The target is a type II toxin-antitoxin system RelE/ParE family toxin from Parabacteroides.

Target sequence: MVEMKIQWLETAQEDLRQLRAYYIDNAGINATRKRIREITERVSLLSANPYLGKAEQELGRKTEQYRFLVCGDYKIYYYVKEQSIKIALLWDCRRNPKRLFDRLK

Starting minibinder: MNEEILKKFKEEFEEEMKKAPEPLTKKEIKKKALKAFDETFAKFKNPFKGNEVLFDILEFTIEFLEKKKGPLTKEEAIKIFDKALEAYKKKLKQ

In silico complex, binder last:
Amino acid sequence: MVEMKIQWLETAQEDLRQLRAYYIDNAGINATRKRIREITERVSLLSANPYLGKAEQELGRKTEQYRFLVCGDYKIYYYVKEQSIKIALLWDCRRNPKRLFDRLK
Amino acid sequence: MNEEILKKFKEEFEEEMKKAPEPLTKKEIKKKALKAFDETFAKFKNPFKGNEVLFDILEFTIEFLEKKKGPLTKEEAIKIFDKALEAYKKKLKQ
Repeated sequence: MVEMKIQWLETAQEDLRQLRAYYIDNAGINATRKRIREITERVSLLSANPYLGKAEQELGRKTEQYRFLVCGDYKIYYYVKEQSIKIALLWDCRRNPKRLFDRLK
Repeated sequence: MNEEILKKFKEEFEEEMKKAPEPLTKKEIKKKALKAFDETFAKFKNPFKGNEVLFDILEFTIEFLEKKKGPLTKEEAIKIFDKALEAYKKKLKQ
């Protein structure tokens, strides 16, 4: 019933900027626009359903319980805190997963 | 309102052009337009606010830029961007 606010953390904003730059250089404006729209739409579902994403067990020792949504080849990591949804990371699943652990914050 | 976003994008692009050495290749102008695009998003805390508007203008800018030959002056680059803004406004049938 009540929708939660979505806050994009600086780390996720930087991930988005890097994703846009990469896709524009490698796939063009139209493909990038579609990918960004897909991410936007998937994240927007969280407002009414904050626990839609799967819990991430490997990051459970952090102070925040991370969850993620899958969007194409990307995982969108977030957590719920203070009645707000914090979008923390965009991760390309095709990359070395050990680097995901290094991105913990 | 879209007008705040358009004004900000134009300001960011003009600021990038002030910093750029001449002559500018099409590749350099594209890179600067993309940087202005990203800086405009940074100004609005929601990274997706006005996203479609900014993509429309970026697409027009790249389209018009690709029709030009060789290196360009800063004035030519700004004129292309202004044409992209006008093309966007016509798309809205204003």

Nothing here is measured in a lab: every structure is predicted, and every outcome comes from a model's rating of the interface.

## Trial 1: F41I and E52I

F41I with E52I makes predicted binding far weaker than in the starting design, which remains the baseline. Binder Phe41 lies against target Arg20, while binder Glu52 forms salt bridges with target Arg33 and Arg37 and has a backbone hydrogen bond with Arg33. The variant cannot be placed reliably on the target, so its contacts are unknown. Losing either the charge pairing or the aromatic face could be responsible.

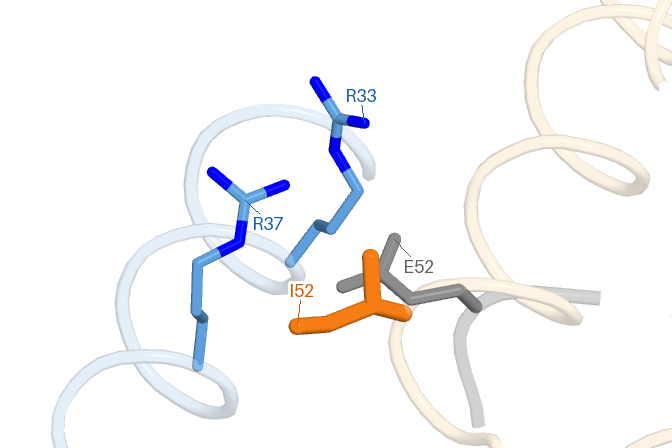
E52I is shown with the old side chain in gray, the new one in orange, and target Arg33 and Arg37 in blue. Throughout, dashed lines are the polar contacts of just the one model drawn; the discussion ignores those that don't recur across predictions.

## Trial 2: K30I

K30I brings a predicted gain and enters the baseline. Lys30, on the binder's second helix, has no consistent partner, whereas isoleucine grazes target Ile24. Binder Lys27 also gains a salt bridge with target Asp25. A compact nonpolar side chain probably suits this hydrophobic spot better than a charge, though some of the benefit may come through the neighboring bridge.

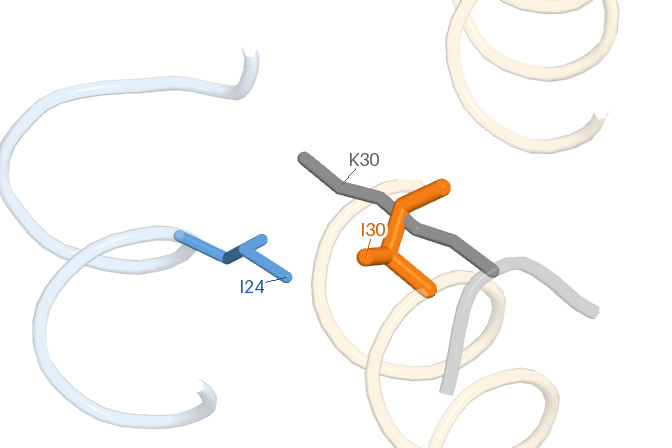
K30I is shown beside target Ile24.

## Trial 3: K31E and D38S

Combining K31E and D38S causes a large predicted loss, and neither is kept. Binder Asp38 rests against target Arg17 and pairs with Arg20; serine offers only a hydrogen bond to Arg17. Binder Phe37 and Phe55 also lose their packing against that same Arg20, suggesting that the acid holds it in place for its neighbors. Binder position 31 has no lasting contact in either form, but its charge reversal may still contribute.

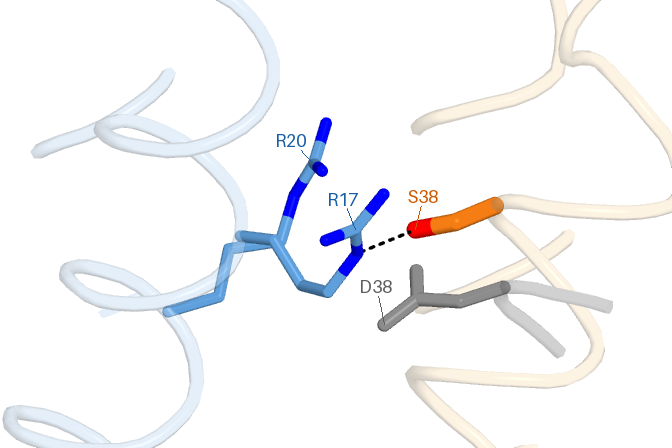
D38S is shown with target Arg17 and Arg20.

## Trial 4: N51L and I78N

The pair N51L and I78N is predicted to be harmless but no improvement, so the baseline stands. Binder Asn51 donates or accepts a hydrogen bond at target Arg20, while leucine packs against target Ile36 instead, and binder Phe37 loses touch with Arg20. The new hydrophobic contact may offset those losses. Position 78, on the binder's fourth helix, engages the target with neither side chain.

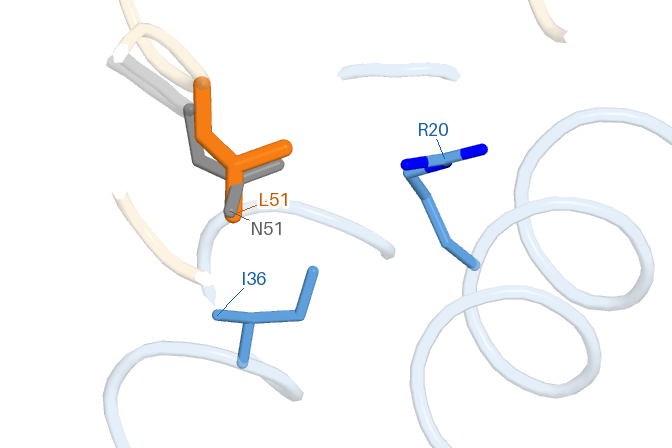
N51L appears with target Arg20 and Ile36.

## Trial 5: F48P and I62A

With F48P and I62A, predicted binding is stronger, and both are carried forward. Phe48, near the start of the binder's third helix, reaches target Trp8, Leu16, Ile36 and Thr40, of which proline keeps only Thr40. Shortening binder Ile62 to alanine leaves just a light touch on target Ile29.

Elsewhere, binder Lys27 gains a hydrogen bond to the backbone of target Asp25, and binder Ile30 and Asn51 settle against target Ile29 and Ile36, respectively. Binder Phe37, Pro47 and Glu59 each lose some packing. Smaller side chains may let the helices seat better, and proline is often tolerated in a helix's first turn, but the two edits cannot be separated here.

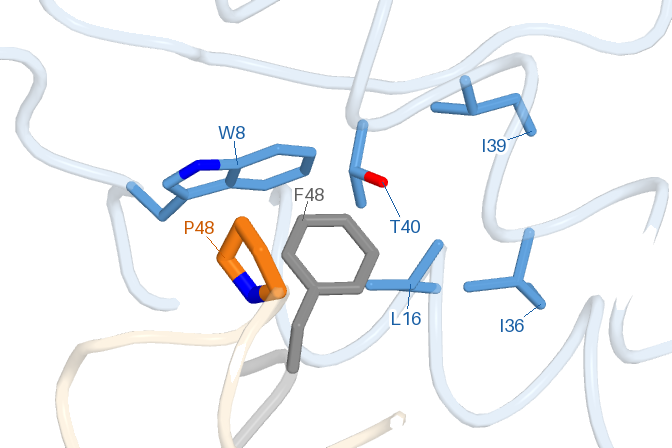
F48P is shown among target Trp8, Leu16, Ile36, Ile39 and Thr40.

## Trial 6: T25N and P47I

T25N and P47I together are predicted to be helpful and join the baseline. Binder position 25 lies in a loop and has no stable target contact before or after. Binder Ile47 meets target Trp8 and Gln13, just as the proline does, and binder Phe37 returns to target Arg20. Isoleucine may fit the tryptophan's surface better, but such similar contacts do little to explain the gain.

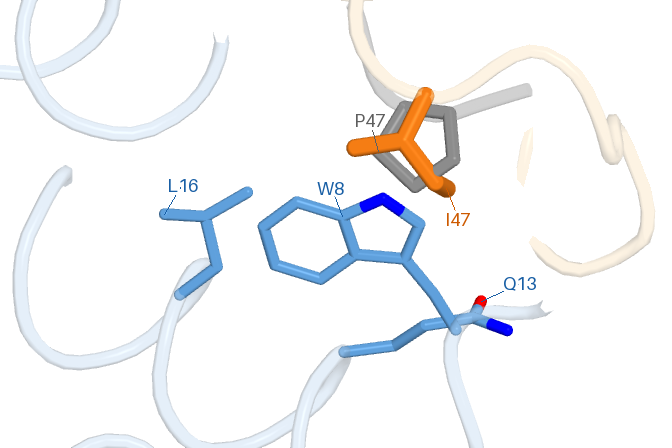
P47I is drawn with target Trp8, Gln13 and Leu16.

## Trial 7: I30F

I30F is far inferior by the score, so isoleucine stays. Binder Ile30 sits against target Ile29, whereas phenylalanine also reaches target Ile24 and Thr32, and the binder shifts position. Binder Lys27 and Lys31 move onto target Ile24, and Lys27 gives up its salt bridge with target Asp25. Binder Leu34 and Phe37 lose target Ala21 and Arg20, respectively. The ring appears too bulky here, gaining its own contacts at the expense of the surrounding fit.

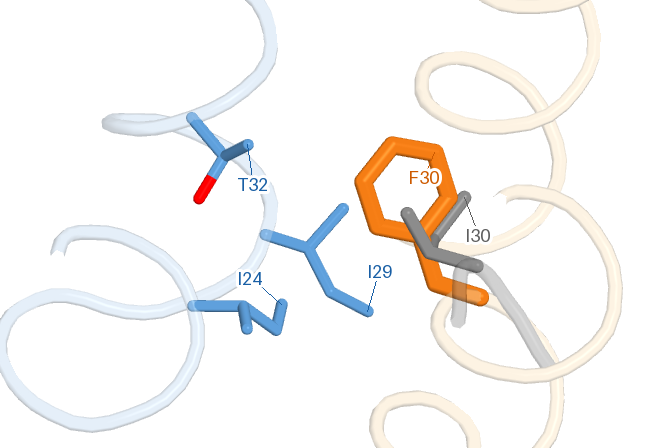
I30F is shown with target Ile24, Ile29 and Thr32, with the old binder laid onto the new pose.

## Trial 8: E52R and F55R

Predicted binding becomes much weaker with E52R and F55R, and both are dropped. In the baseline, binder Glu52 bridges target Arg33 and Arg37, and binder Phe55 nestles among target Arg20, Ile29, Thr32, Arg33 and Ile36. The model finds no dependable arrangement for the variant. Repulsion is a likely cause, since the edits bring positive charges to an arginine-rich surface while removing an acid and a central aromatic ring.

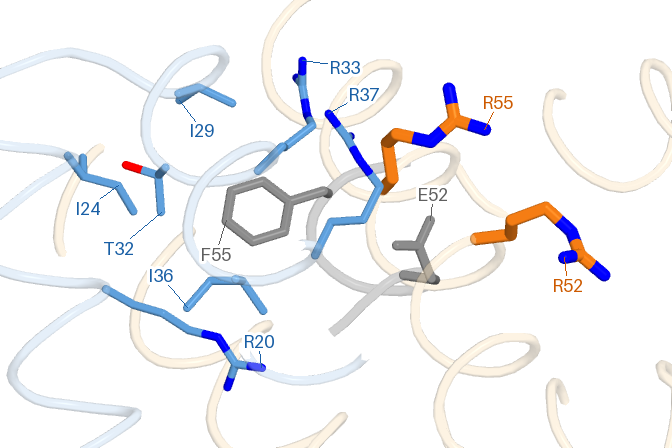
F55R and E52R are shown with target Arg20, Ile24, Ile29, Thr32, Arg33, Ile36 and Arg37.

## Trial 9: D38E

D38E leaves predicted binding about the same, and the baseline keeps aspartate. At binder position 38, either acid lies against target Arg17 and forms a salt bridge with target Arg20. The flexible arginines can presumably accommodate the extra methylene, so charge seems to matter more than exact length.

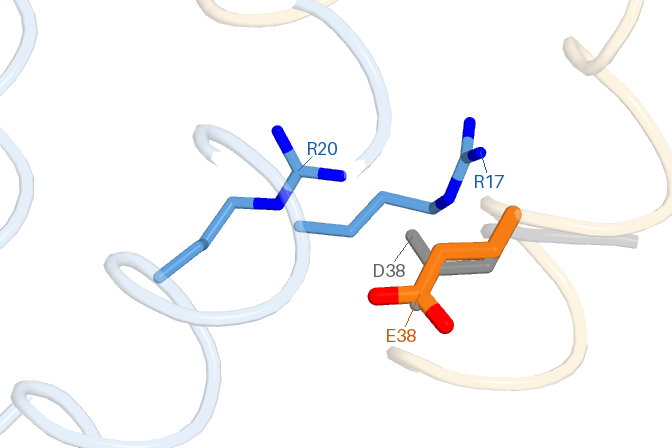
D38E appears beside target Arg17 and Arg20.

## Trial 10: L54P and E59K

L54P plus E59K is predicted to be very harmful and is not adopted. Binder Leu54 rests on target Arg20, a contact that proline loses. Binder Glu59 packs against target Arg33 and pairs with its charge, while lysine merely brushes target Ile29 and Asn30. Binder Phe37 and Phe55 also lose packing. A proline well inside the third helix probably distorts it, and lysine may be repelled by the arginine; either could account for the result.

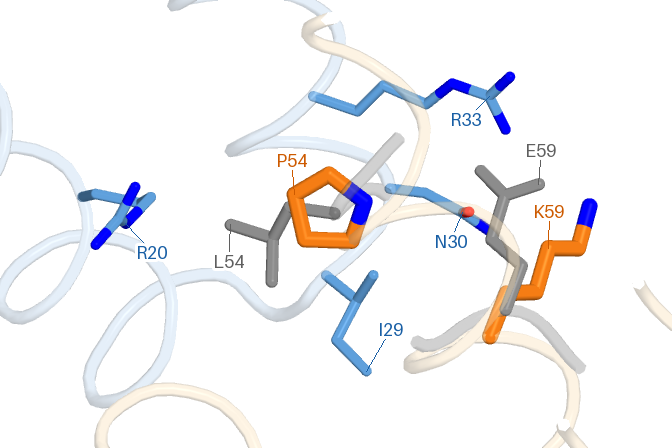
E59K and L54P are drawn with target Arg20, Ile29, Asn30 and Arg33.

## Trial 11: P48L

A large predicted loss follows P48L, so proline remains. Binder Pro48 contacts target Thr40. Leucine keeps that contact and adds target Trp8, while binder Ile47 gains target Leu16, so the contacts alone do not explain the loss. Both leucine and the earlier phenylalanine touch more of the target than proline, yet belong to designs inferior by the score. Proline's compactness or rigid backbone may be what suits the start of this helix.

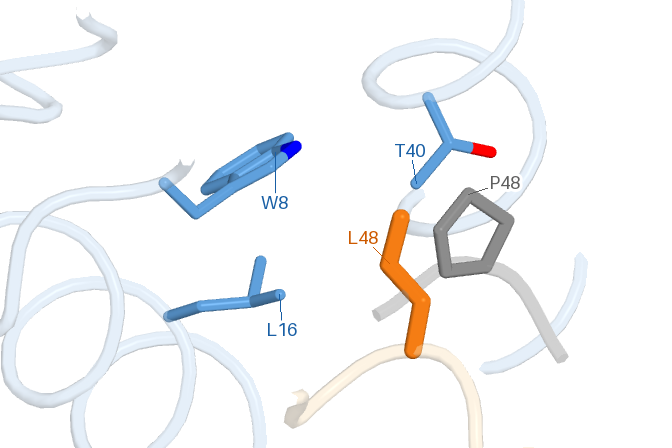
P48L is shown with target Trp8, Leu16 and Thr40.

## Trial 12: I30L and L34D

I30L and L34D give weaker predicted binding, leaving the baseline unchanged. At binder position 30, leucine retains the packing against target Ile29. Binder Leu34 covers target Arg20, Ala21 and Ile24; aspartate keeps Ile24 and forms a salt bridge with Arg20, but leaves Ala21. Binder Asp38 gains a bridge to target Arg17, and binder Phe55 loses target Ile29. The added salt bridges may not repay the cost of placing a charge on a nonpolar patch, although I30L could share the blame.

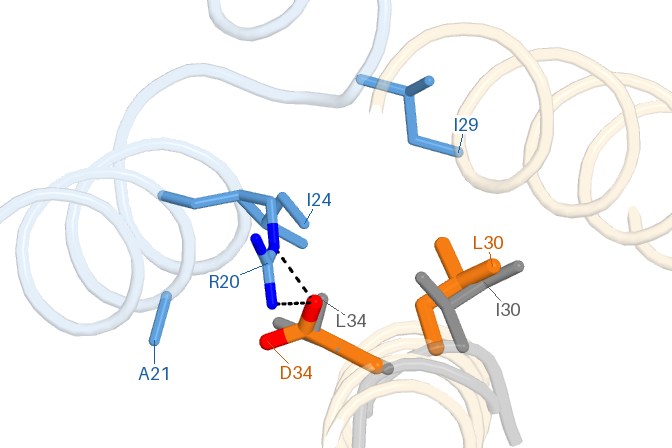
L34D and I30L appear with target Arg20, Ala21, Ile24 and Ile29.

## Trial 13: I57V

I57V is essentially neutral by the score and is not carried forward. Position 57, on the binder's third helix, has no persistent target contact as either residue. Trimming one carbon from a side chain outside the interface probably leaves the binding surface intact.

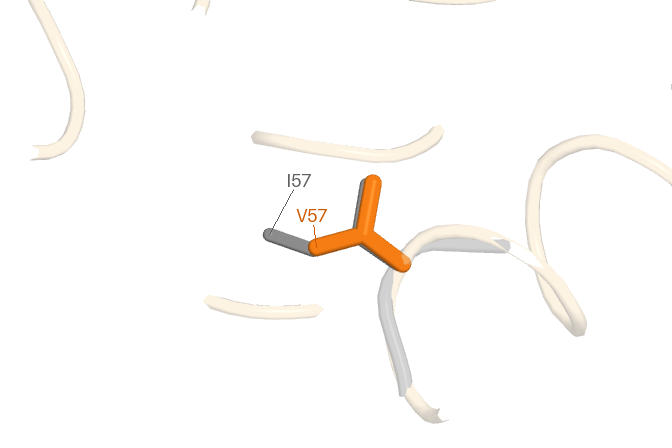
I57V is shown with no target residue near enough to draw.

## Trial 14: D38W and E52W

D38W with E52W sharply weakens predicted binding, and the baseline holds. The edits remove the salt bridges from binder Asp38 to target Arg20 and from binder Glu52 to target Arg33 and Arg37. The resulting complex is too uncertain to read contacts from. Tryptophan can stack against arginine, but here that apparently cannot replace the charge pairing, and its bulk may also obstruct the fit.

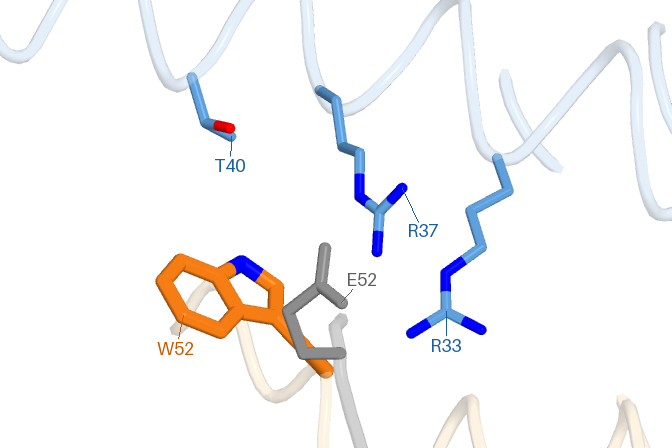
E52W is shown with target Arg33, Arg37 and Thr40, with the variant laid onto the earlier design's pose.

## Trial 15: D38Y and N51L

The variant carrying D38Y and N51L is far inferior by the score and is set aside. Binder Tyr38 packs against target Arg17 and Arg20 and hydrogen bonds to the backbone of Arg17 and to Arg20, but lacks aspartate's salt bridge. Binder Leu51 keeps target Ile36 and trades asparagine's hydrogen bond with Arg20 for packing. Binder Phe37 and Leu54 both come away from that arginine. Since N51L is tolerated in trial 4, losing the acid is the likelier cause, though the baseline and the accompanying edit differ.

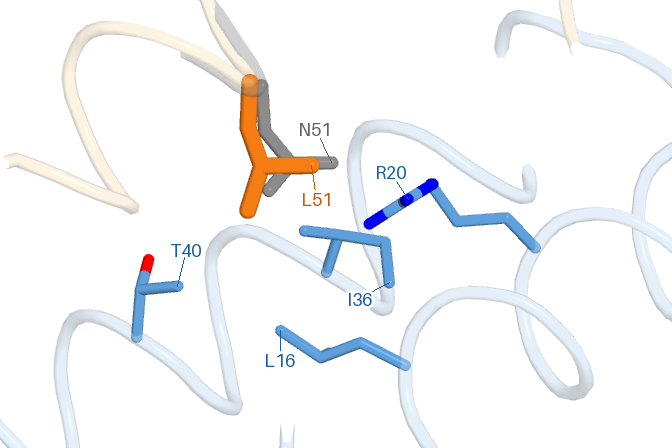
N51L is drawn with target Leu16, Arg20, Ile36 and Thr40.

## Trial 16: L34S and F55G

L34S and F55G are jointly predicted to be harmful, and neither is kept. The broad packing of binder Leu34 and Phe55 dwindles to glancing contacts: serine with target Arg20 and Ile24, glycine with target Ile29 and Arg33. Binder Asn51 loses its hydrogen bond to target Arg20, and binder Phe37 and Glu59 lose packing. Binder Asn51 and Glu52 gain hydrogen bonds with target Arg33, but these seem insufficient to replace the missing hydrophobic surface. Glycine may also loosen the helix.

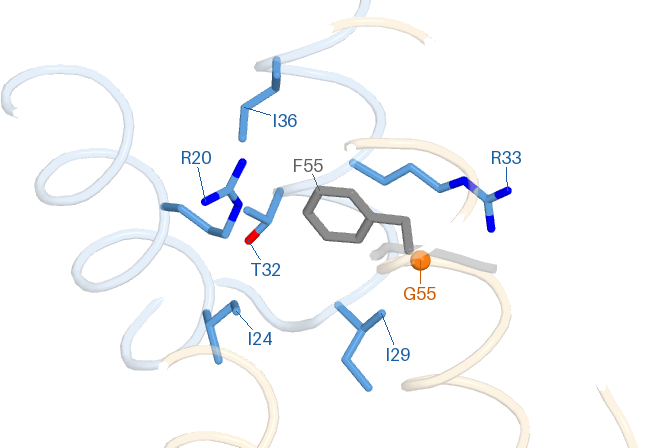
F55G is shown among target Arg20, Ile24, Ile29, Thr32, Arg33 and Ile36.

## The resulting design

The best design is the baseline from trial 6, carrying T25N, K30I, P47I, F48P and I62A. Its predicted binding is far stronger than that of the start, and its interface is modelled with confidence.

Final sequence: MNEEILKKFKEEFEEEMKKAPEPLNKKEIIKKALKAFDETFAKFKNIPKGNEVLFDILEFTAEFLEKKKGPLTKEEAIKIFDKALEAYKKKLKQ

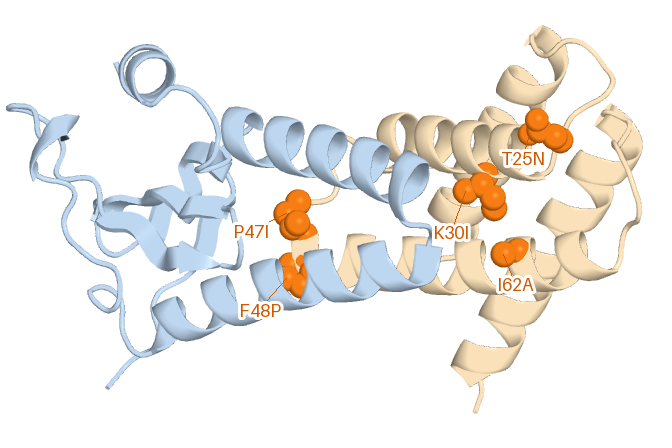
The whole final complex shows the target in pale blue and the binder in pale orange, with side chains that differ from the start as orange spheres.

## What the predictions favor

The predictions favor a hydrophobic center flanked by acids that meet the target's arginines. Binder position 38 suits either aspartate or glutamate opposite target Arg20. Binder Glu52, Asp56 and Glu59 gather around target Arg33, with Glu52 also reaching target Arg37. Positive charge has a place at binder Lys27 and Lys31, which pair with target Asp25 in the final model.

At the center, binder Phe55 spans the surface between target Arg20 and Ile36, and binder Leu34 covers target Ala21 and Ile24. Binder Ile30 and Leu58 meet target Ile29, while binder Phe37, Asn51 and Leu54 surround target Arg20. Toward target Trp8 and Thr40, the favored binder pair is Ile47 and Pro48. Single edits support the preferences at binder positions 30, 38 and 48; the others rest on paired edits or modelled contacts alone.

The predictions argue against replacing the acids at binder positions 38, 52 and 59 with neutral or positive residues, making 34 or 55 small or charged, and putting proline inside the third helix at 54. They also disfavor phenylalanine at 30 and leucine at 48, where larger side chains touch more of the target yet predicted binding is far weaker.